The target is an ester cyclase from Ktedonobacterales: MKKSELVRLLYEEVLNKGRLELLDELFAAQFVDHSTPEQPCGPAGVRQYIEELRRGFPDLRVVVEDVITEGEKLVVRTTWQGTHLGLYEGHEPDGRQALRSMIQIFVVRDGRLSEEWNEGEGLLDS

Our starting binder is this nanobody, numbered sequentially along the chain: QVQLQESGGGLVQAGGSLRLSCAASGTIFSIDIMGWYRQAPGKERELVAGILPDGITNYADSVKGRFTISRDNAKNTVYLQMNSLKPEDTAVYYCAVWERLDPTTYETPRYWGQGTQVTVSS

Backbone model:
Amino acid sequence: MKKSELVRLLYEEVLNKGRLELLDELFAAQFVDHSTPEQPCGPAGVRQYIEELRRGFPDLRVVVEDVITEGEKLVVRTTWQGTHLGLYEGHEPDGRQALRSMIQIFVVRDGRLSEEWNEGEGLLDS
Amino acid sequence: QVQLQESGGGLVQAGGSLRLSCAASGTIFSIDIMGWYRQAPGKERELVAGILPDGITNYADSVKGRFTISRDNAKNTVYLQMNSLKPEDTAVYYCAVWERLDPTTYETPRYWGQGTQVTVSS
């Protein structure tokens, strides 16, 4: 799968629309998010993360700002927004709105996302 | 500017029901999420329920299954149907409105009603 299609499906279809059935096509079985070492490997860990995120922020909206590619690397700069309306990371919802910038660095192998690093403030960070 | 007018509060026996309404007027095109908070004597204000323009809802665990939030987008009105009321539901209930996300302006509900008292007797 081309990097541009990986970006479109991950952000527009999975994160913004909740099409979690696509995760097996997007992520390698041994996918690792190095910035979240406790996350289970592969699509199962990604599913768990996205389910928790969308439960906490049911109006979650992610906008892709920049896409940069070099060799196997795929770098995506995004803006994440939502309203804290559900339990998230052990915190009861208070209705606060969040807007955060994020940079995600992926390694793409065999047309799938295989590794990730990310930088940015979390949605509940002040 | 948005003005919120609440109605439907009152005194009810445990196990009873009430329906709260809140109509928004003014510059209503900026309204996004609508919801309800409550504050019991001596307690902090808590989110009870929220509803997105597309009808997605969220509830505090303490009211889930007993309360139903709904909205009429044409009337810019939010409702809270409160069933199986308990004495611990006694509080002042506040209508709240969020504006569409604007990172320069708001991190909390932008507009609040004056509140309506709900009292549940045993």

Every structure and binding effect here is a model's prediction, not an experimental finding.

We begin with Tyr59Trp, in the binder's CDR2. The starting design has no reliable pose, so we cannot say what the tyrosine touches. The predicted change in binding is a large increase, and this becomes the running best. Trp59 only brushes target Leu85. Its larger ring may help settle the binder there, though so light a contact hardly explains the gain.

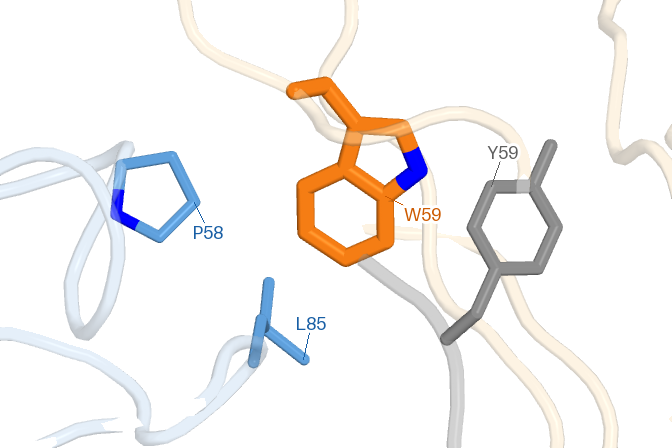
Tyr59Trp near target Pro58 and Leu85, with the old side chain gray, the new one orange and target residues blue. The close-ups each come from a single predicted structure, whose polar contacts are dashed; the discussion ignores those that don't recur across predictions.

Next come Asn58His in CDR2 and Arg100Gly in CDR3. Asn58 grazes target Pro58, while Arg100 has no lasting contact. This form is predicted to perform far worse than the running best. It has no dependable pose: histidine may crowd the interface, or glycine may loosen CDR3.

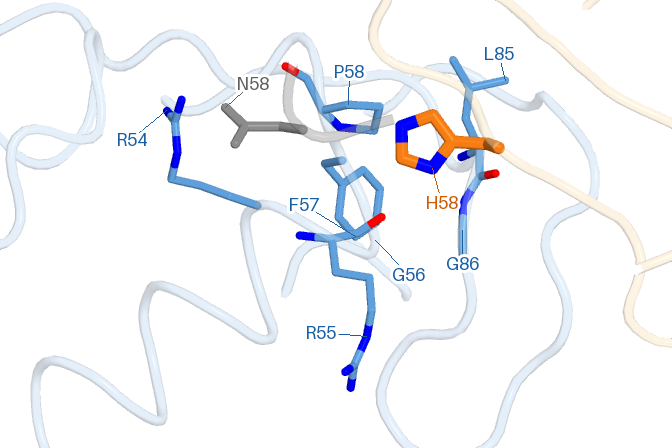
Asn58His beside target Arg55, Pro58 and Leu85.

Now take Glu99Ala and Tyr106His, at two CDR3 positions that lightly touch target Gln97. In the model, this variant performs on par with the running best, and we keep neither swap. Both new residues still skim Gln97, and binder Asn58 gains a hydrogen bond to the backbone of target Leu85. Neither original side chain seems essential.

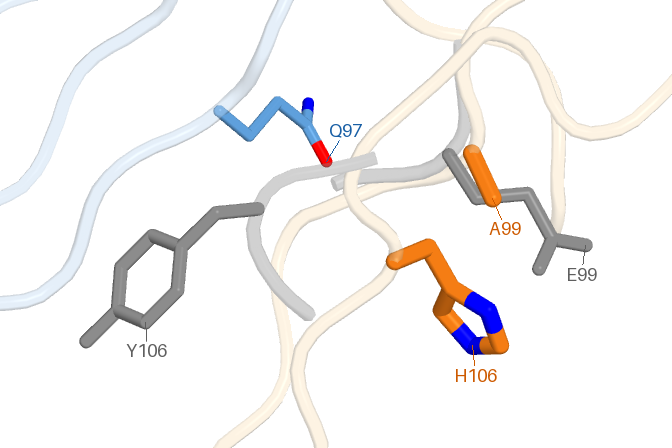
Tyr106His and Glu99Ala with target Gln97.

Trp59Tyr with Thr105Ser changes the ring next to target Leu85 and a CDR3 residue that brushes target Gln97. Predicted binding drops sharply. No clear pose remains, and undoing our first swap is probably reason enough.

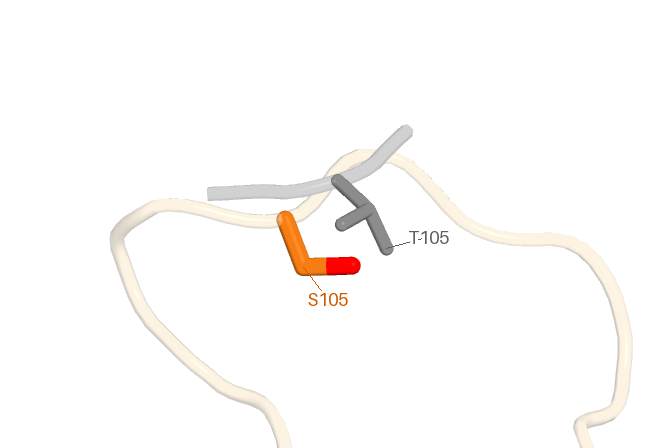
Thr105Ser, with no target residue close enough to draw.

What about Arg100Lys and Tyr106Phe? The arginine has no stable partner, and the tyrosine grazes target Gln97. This form is expected to roughly match the running best, which stays. Lys100 remains unengaged, but Phe106 packs against Gln97. Binder Leu101 also settles on target Gln81 and Gln97, and binder Asn58 hydrogen-bonds to the backbone of target Arg55. So added contacts need not mean a better design.

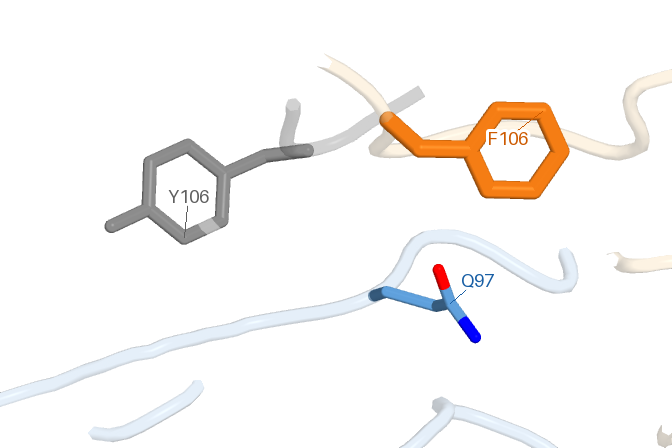
Tyr106Phe with target Gln97.

Another design pairs Trp59Tyr, beside target Leu85, with Pro109Lys, at a CDR3 position without steady contact. The variant is predicted to fare far worse than the running best. The model cannot place it reliably, and the missing tryptophan is again the likely cause, though losing proline's stiffness could contribute.

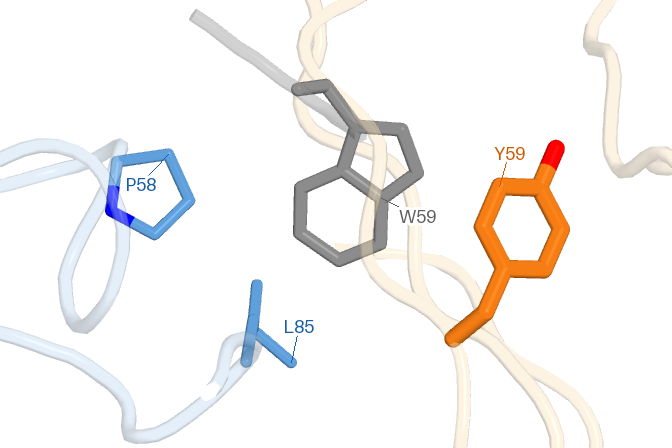
Trp59Tyr near target Pro58 and Leu85.

Trp59Tyr also appears with Tyr106Arg, where the old residues brush target Leu85 and Gln97, respectively. The computed effect on binding is a decrease. Neither replacement holds a contact. That fits a preference for tryptophan at 59, but leaves the arginine's own effect unclear.

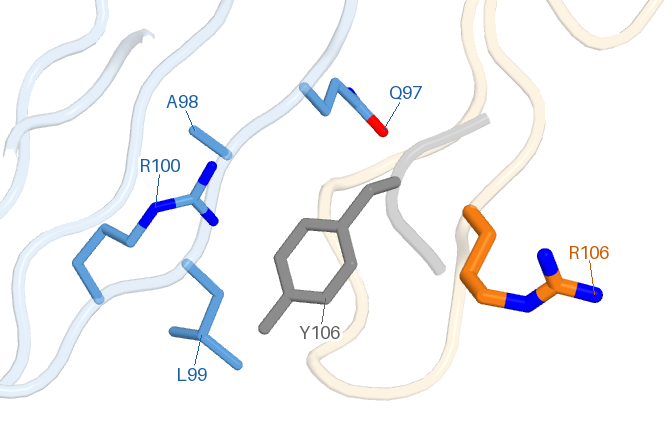
Tyr106Arg alongside target Gln97, Ala98, Leu99 and Arg100.

Consider Leu52His and Glu107Asn. Leu52, in CDR2, rests against target Pro58 and Asp59, while Glu107, in CDR3, skims target Gly95, Arg96 and Gln97. This form is modelled as far worse than the running best. Its pose is uncertain, perhaps because histidine disturbs the leucine's packing, or because asparagine removes a negative charge near Arg96.

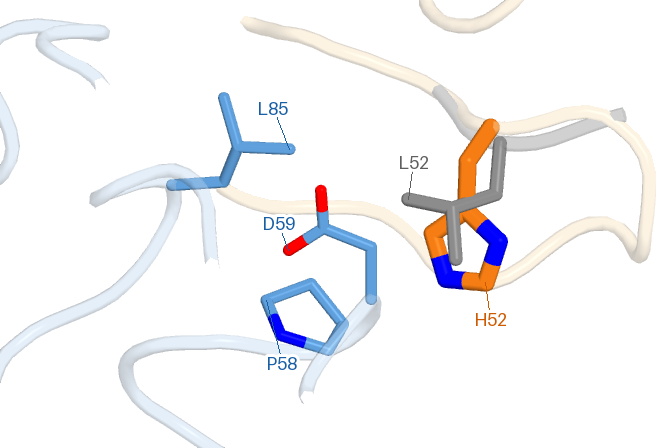
Leu52His with target Pro58, Asp59 and Leu85.

Within CDR3, we have Glu99Asp and Pro103Leu. The glutamate just reaches target Gln97, and the proline grazes target Gln81 and Leu99. In the prediction, this variant falls far below the running best, with no settled pose. Since position 99 accepted alanine earlier, a change in loop shape seems likelier than a lost glutamate contact, but either swap could cause it.

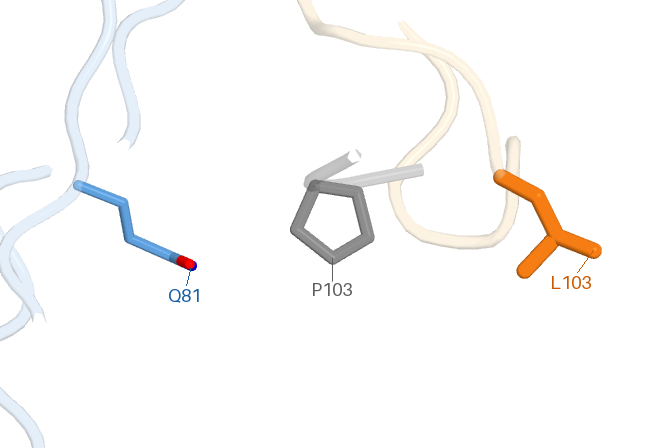
Pro103Leu near target Gln81.

Leu52Glu, on its own, replaces the leucine lying against target Pro58 and Asp59. The predicted change in binding is a large decrease. No convincing pose emerges, plausibly because we have traded hydrophobic packing for a negative charge beside an aspartate.

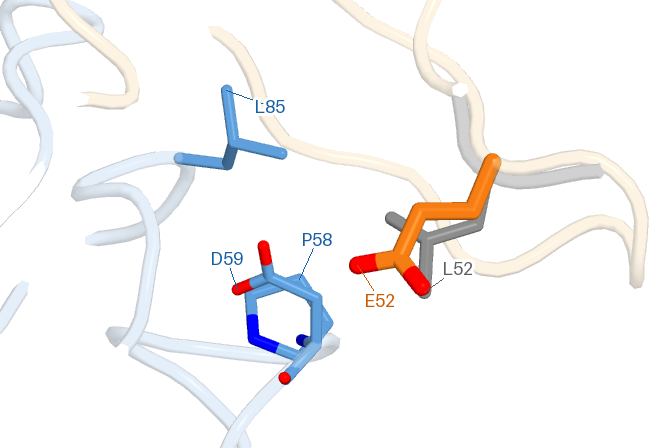
Leu52Glu with target Pro58, Asp59 and Leu85.

Leu52Tyr changes that same packing residue, together with Asp102Asn at a CDR3 position with no regular partner. This form is expected to do far worse than the running best. It cannot be placed with confidence. Tyrosine is uncharged, so shape may matter at 52 as well, although the second swap clouds that reading.

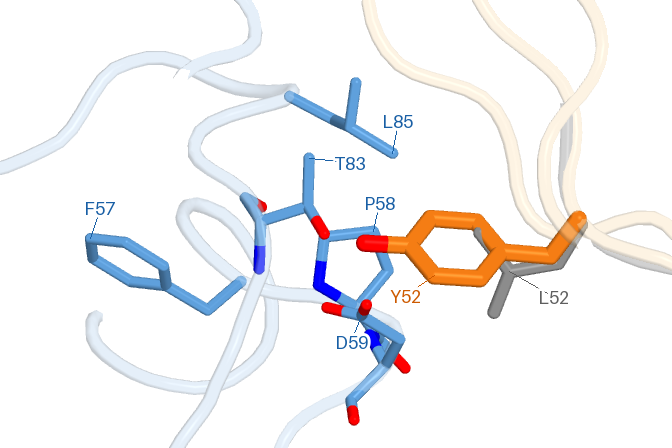
Leu52Tyr among target Pro58, Asp59, Thr83 and Leu85.

Then comes Asn58Arg alone, where the asparagine lightly meets target Pro58. The variant performs far worse than the running best in the model, and lacks a reliable pose. Together with the earlier histidine, this suggests little room for bulk at 58.

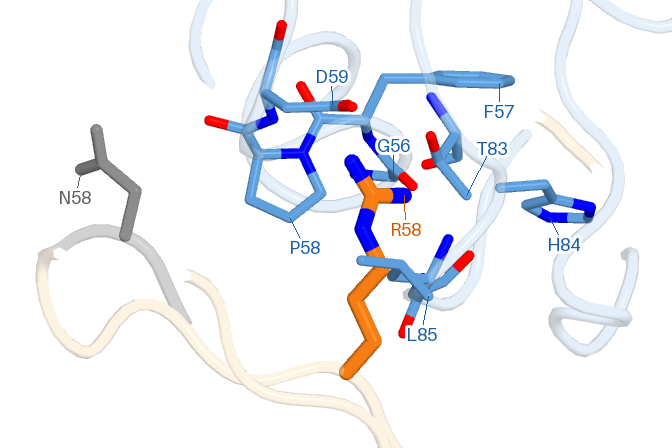
Asn58Arg among target Pro58, Asp59, His84 and Leu85.

Now we combine Asn58Gly, at that light contact with target Pro58, and Thr108Met, where the CDR3 threonine has no consistent contact. Predicted binding increases, and both swaps enter the running best. Gly58 brushes target Leu85, and Met108 packs against target Arg96. Binder Trp59 gains a backbone-to-backbone hydrogen bond with Leu85, and framework Tyr37 meets target Asp94. Glycine may let CDR2 approach more closely while methionine covers the arginine's hydrocarbon stem, but we cannot divide the credit.

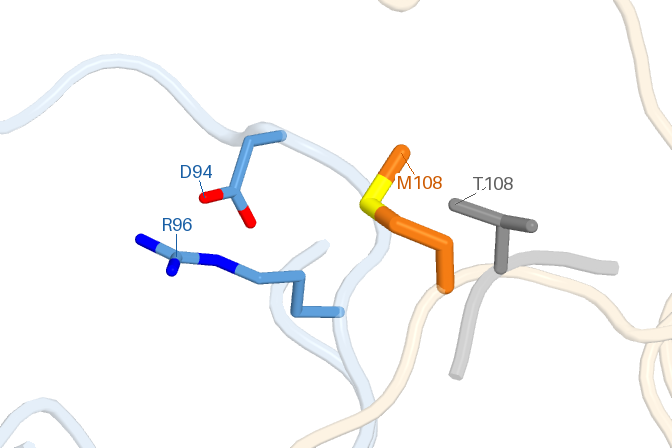
Thr108Met with target Asp94 and Arg96.

On that background come Leu52Arg and Tyr106Trp. In earlier poses, the leucine sits against target Pro58 and Asp59, and the tyrosine skims target Gln97. This form is predicted to perform far worse than the running best. No trustworthy pose survives. Either larger residue could be responsible, though the result echoes the other replacements of Leu52.

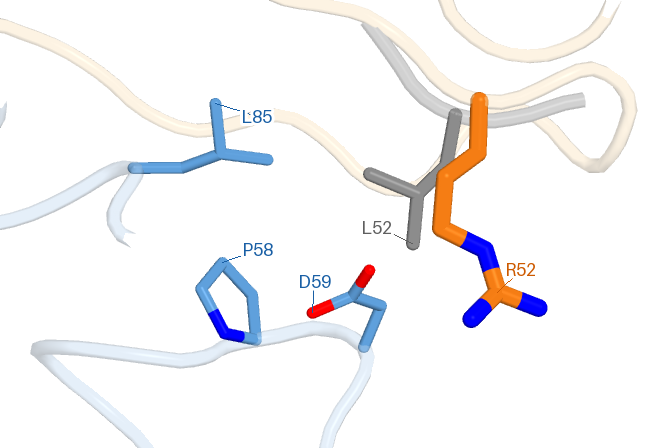
Leu52Arg with target Pro58, Asp59 and Leu85.

Take Pro103Val and Glu107Asp. In the running best, Pro103 has no steady contact, and Glu107 shares a backbone-to-backbone hydrogen bond with target Gln97. This variant is predicted to outperform the running best, so both swaps carry forward. Val103 still has no partner, while Asp107 keeps the bond and packs against target Arg96. The shorter acid may sit more snugly by that positive side chain, though valine could also help by reshaping the loop.

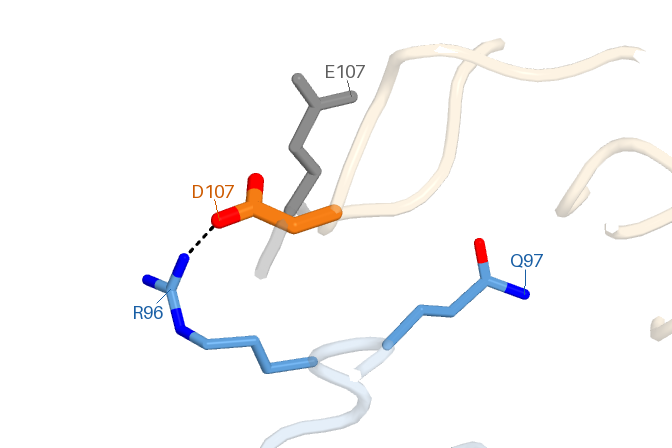
Glu107Asp with target Arg96 and Gln97.

Leu101Thr and Asp107Glu alter that aspartate, with its hold on target Arg96 and Gln97, and a CDR3 leucine lying across target Gln81 and Gln97. Computed binding decreases. Thr101 makes no lasting contact, and Glu107 only skims target Gly95, Arg96 and Gln97, without the backbone bond. Glutamate made that bond earlier, so losing the leucine's support may be part of the explanation.

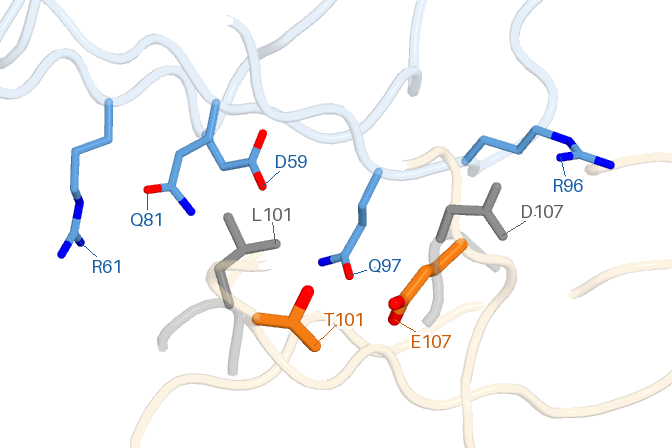
Asp107Glu and Leu101Thr near target Gln81, Arg96 and Gln97.

Gly50Gln adds a side chain in CDR2, where glycine just touches target Leu85. This form is predicted to perform far worse than the running best. It has no well-defined pose, probably because glutamine takes up space that Leu85 needs.

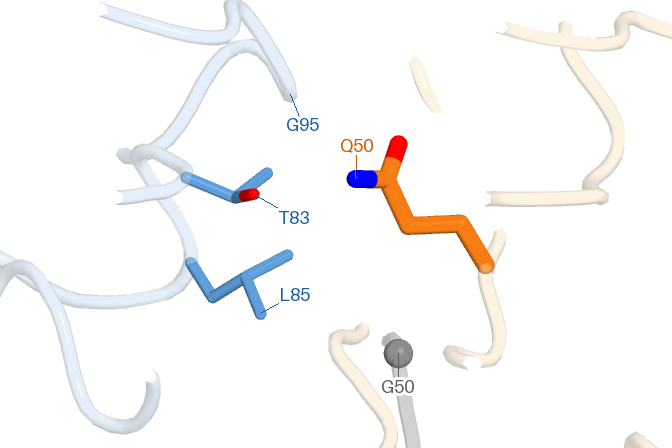
Gly50Gln with target Thr83, Leu85 and Gly95.

The best design overall therefore carries Asn58Gly, Tyr59Trp, Pro103Val, Glu107Asp and Thr108Met. It is predicted to bind far better than the start, with moderate confidence in its interface.

Here is its sequence: QVQLQESGGGLVQAGGSLRLSCAASGTIFSIDIMGWYRQAPGKERELVAGILPDGITGWADSVKGRFTISRDNAKNTVYLQMNSLKPEDTAVYYCAVWERLDVTTYDMPRYWGQGTQVTVSS

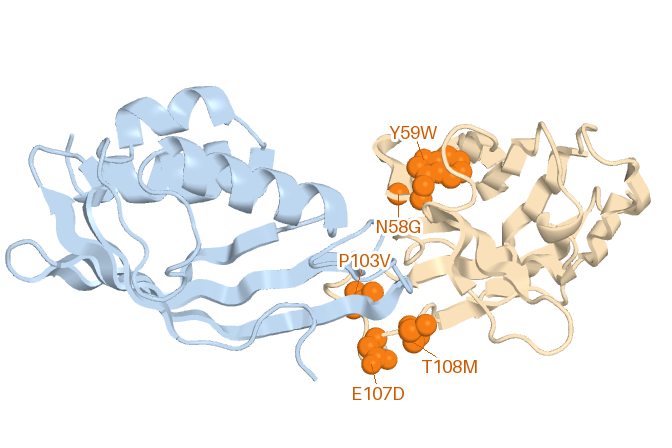
The final complex, with the target pale blue, the binder pale orange and side chains that differ from the start as orange spheres.

So what does this target want? Around target Leu85, the predictions favor hydrophobic packing from binder Ile33 and Leu47, and a backbone hydrogen bond from position 59. Tryptophan there is the only gain traced to a single swap. Nearby, they favor glycine at binder positions 50 and 58, and leucine at 52 against target Asp59. Framework Tyr37 hydrogen-bonds to the backbone of target Asp94, and binder Asp61 contacts target Glu92 despite their like charges.

Along target Gly95 to Gln97, the favored CDR3 has Trp98 packing and bonding to the backbone of Gly95, Leu101 covering Gln81 and Gln97, and Asp107 pairing backbones with Gln97. That short acid and the flexible, nonpolar Met108 both lie against target Arg96, though each arrived with another swap.

The predictions argue against bulk at binder positions 50 and 58, charged or aromatic replacements for Leu52, a return to tyrosine at 59 and, less certainly, a small polar residue at 101.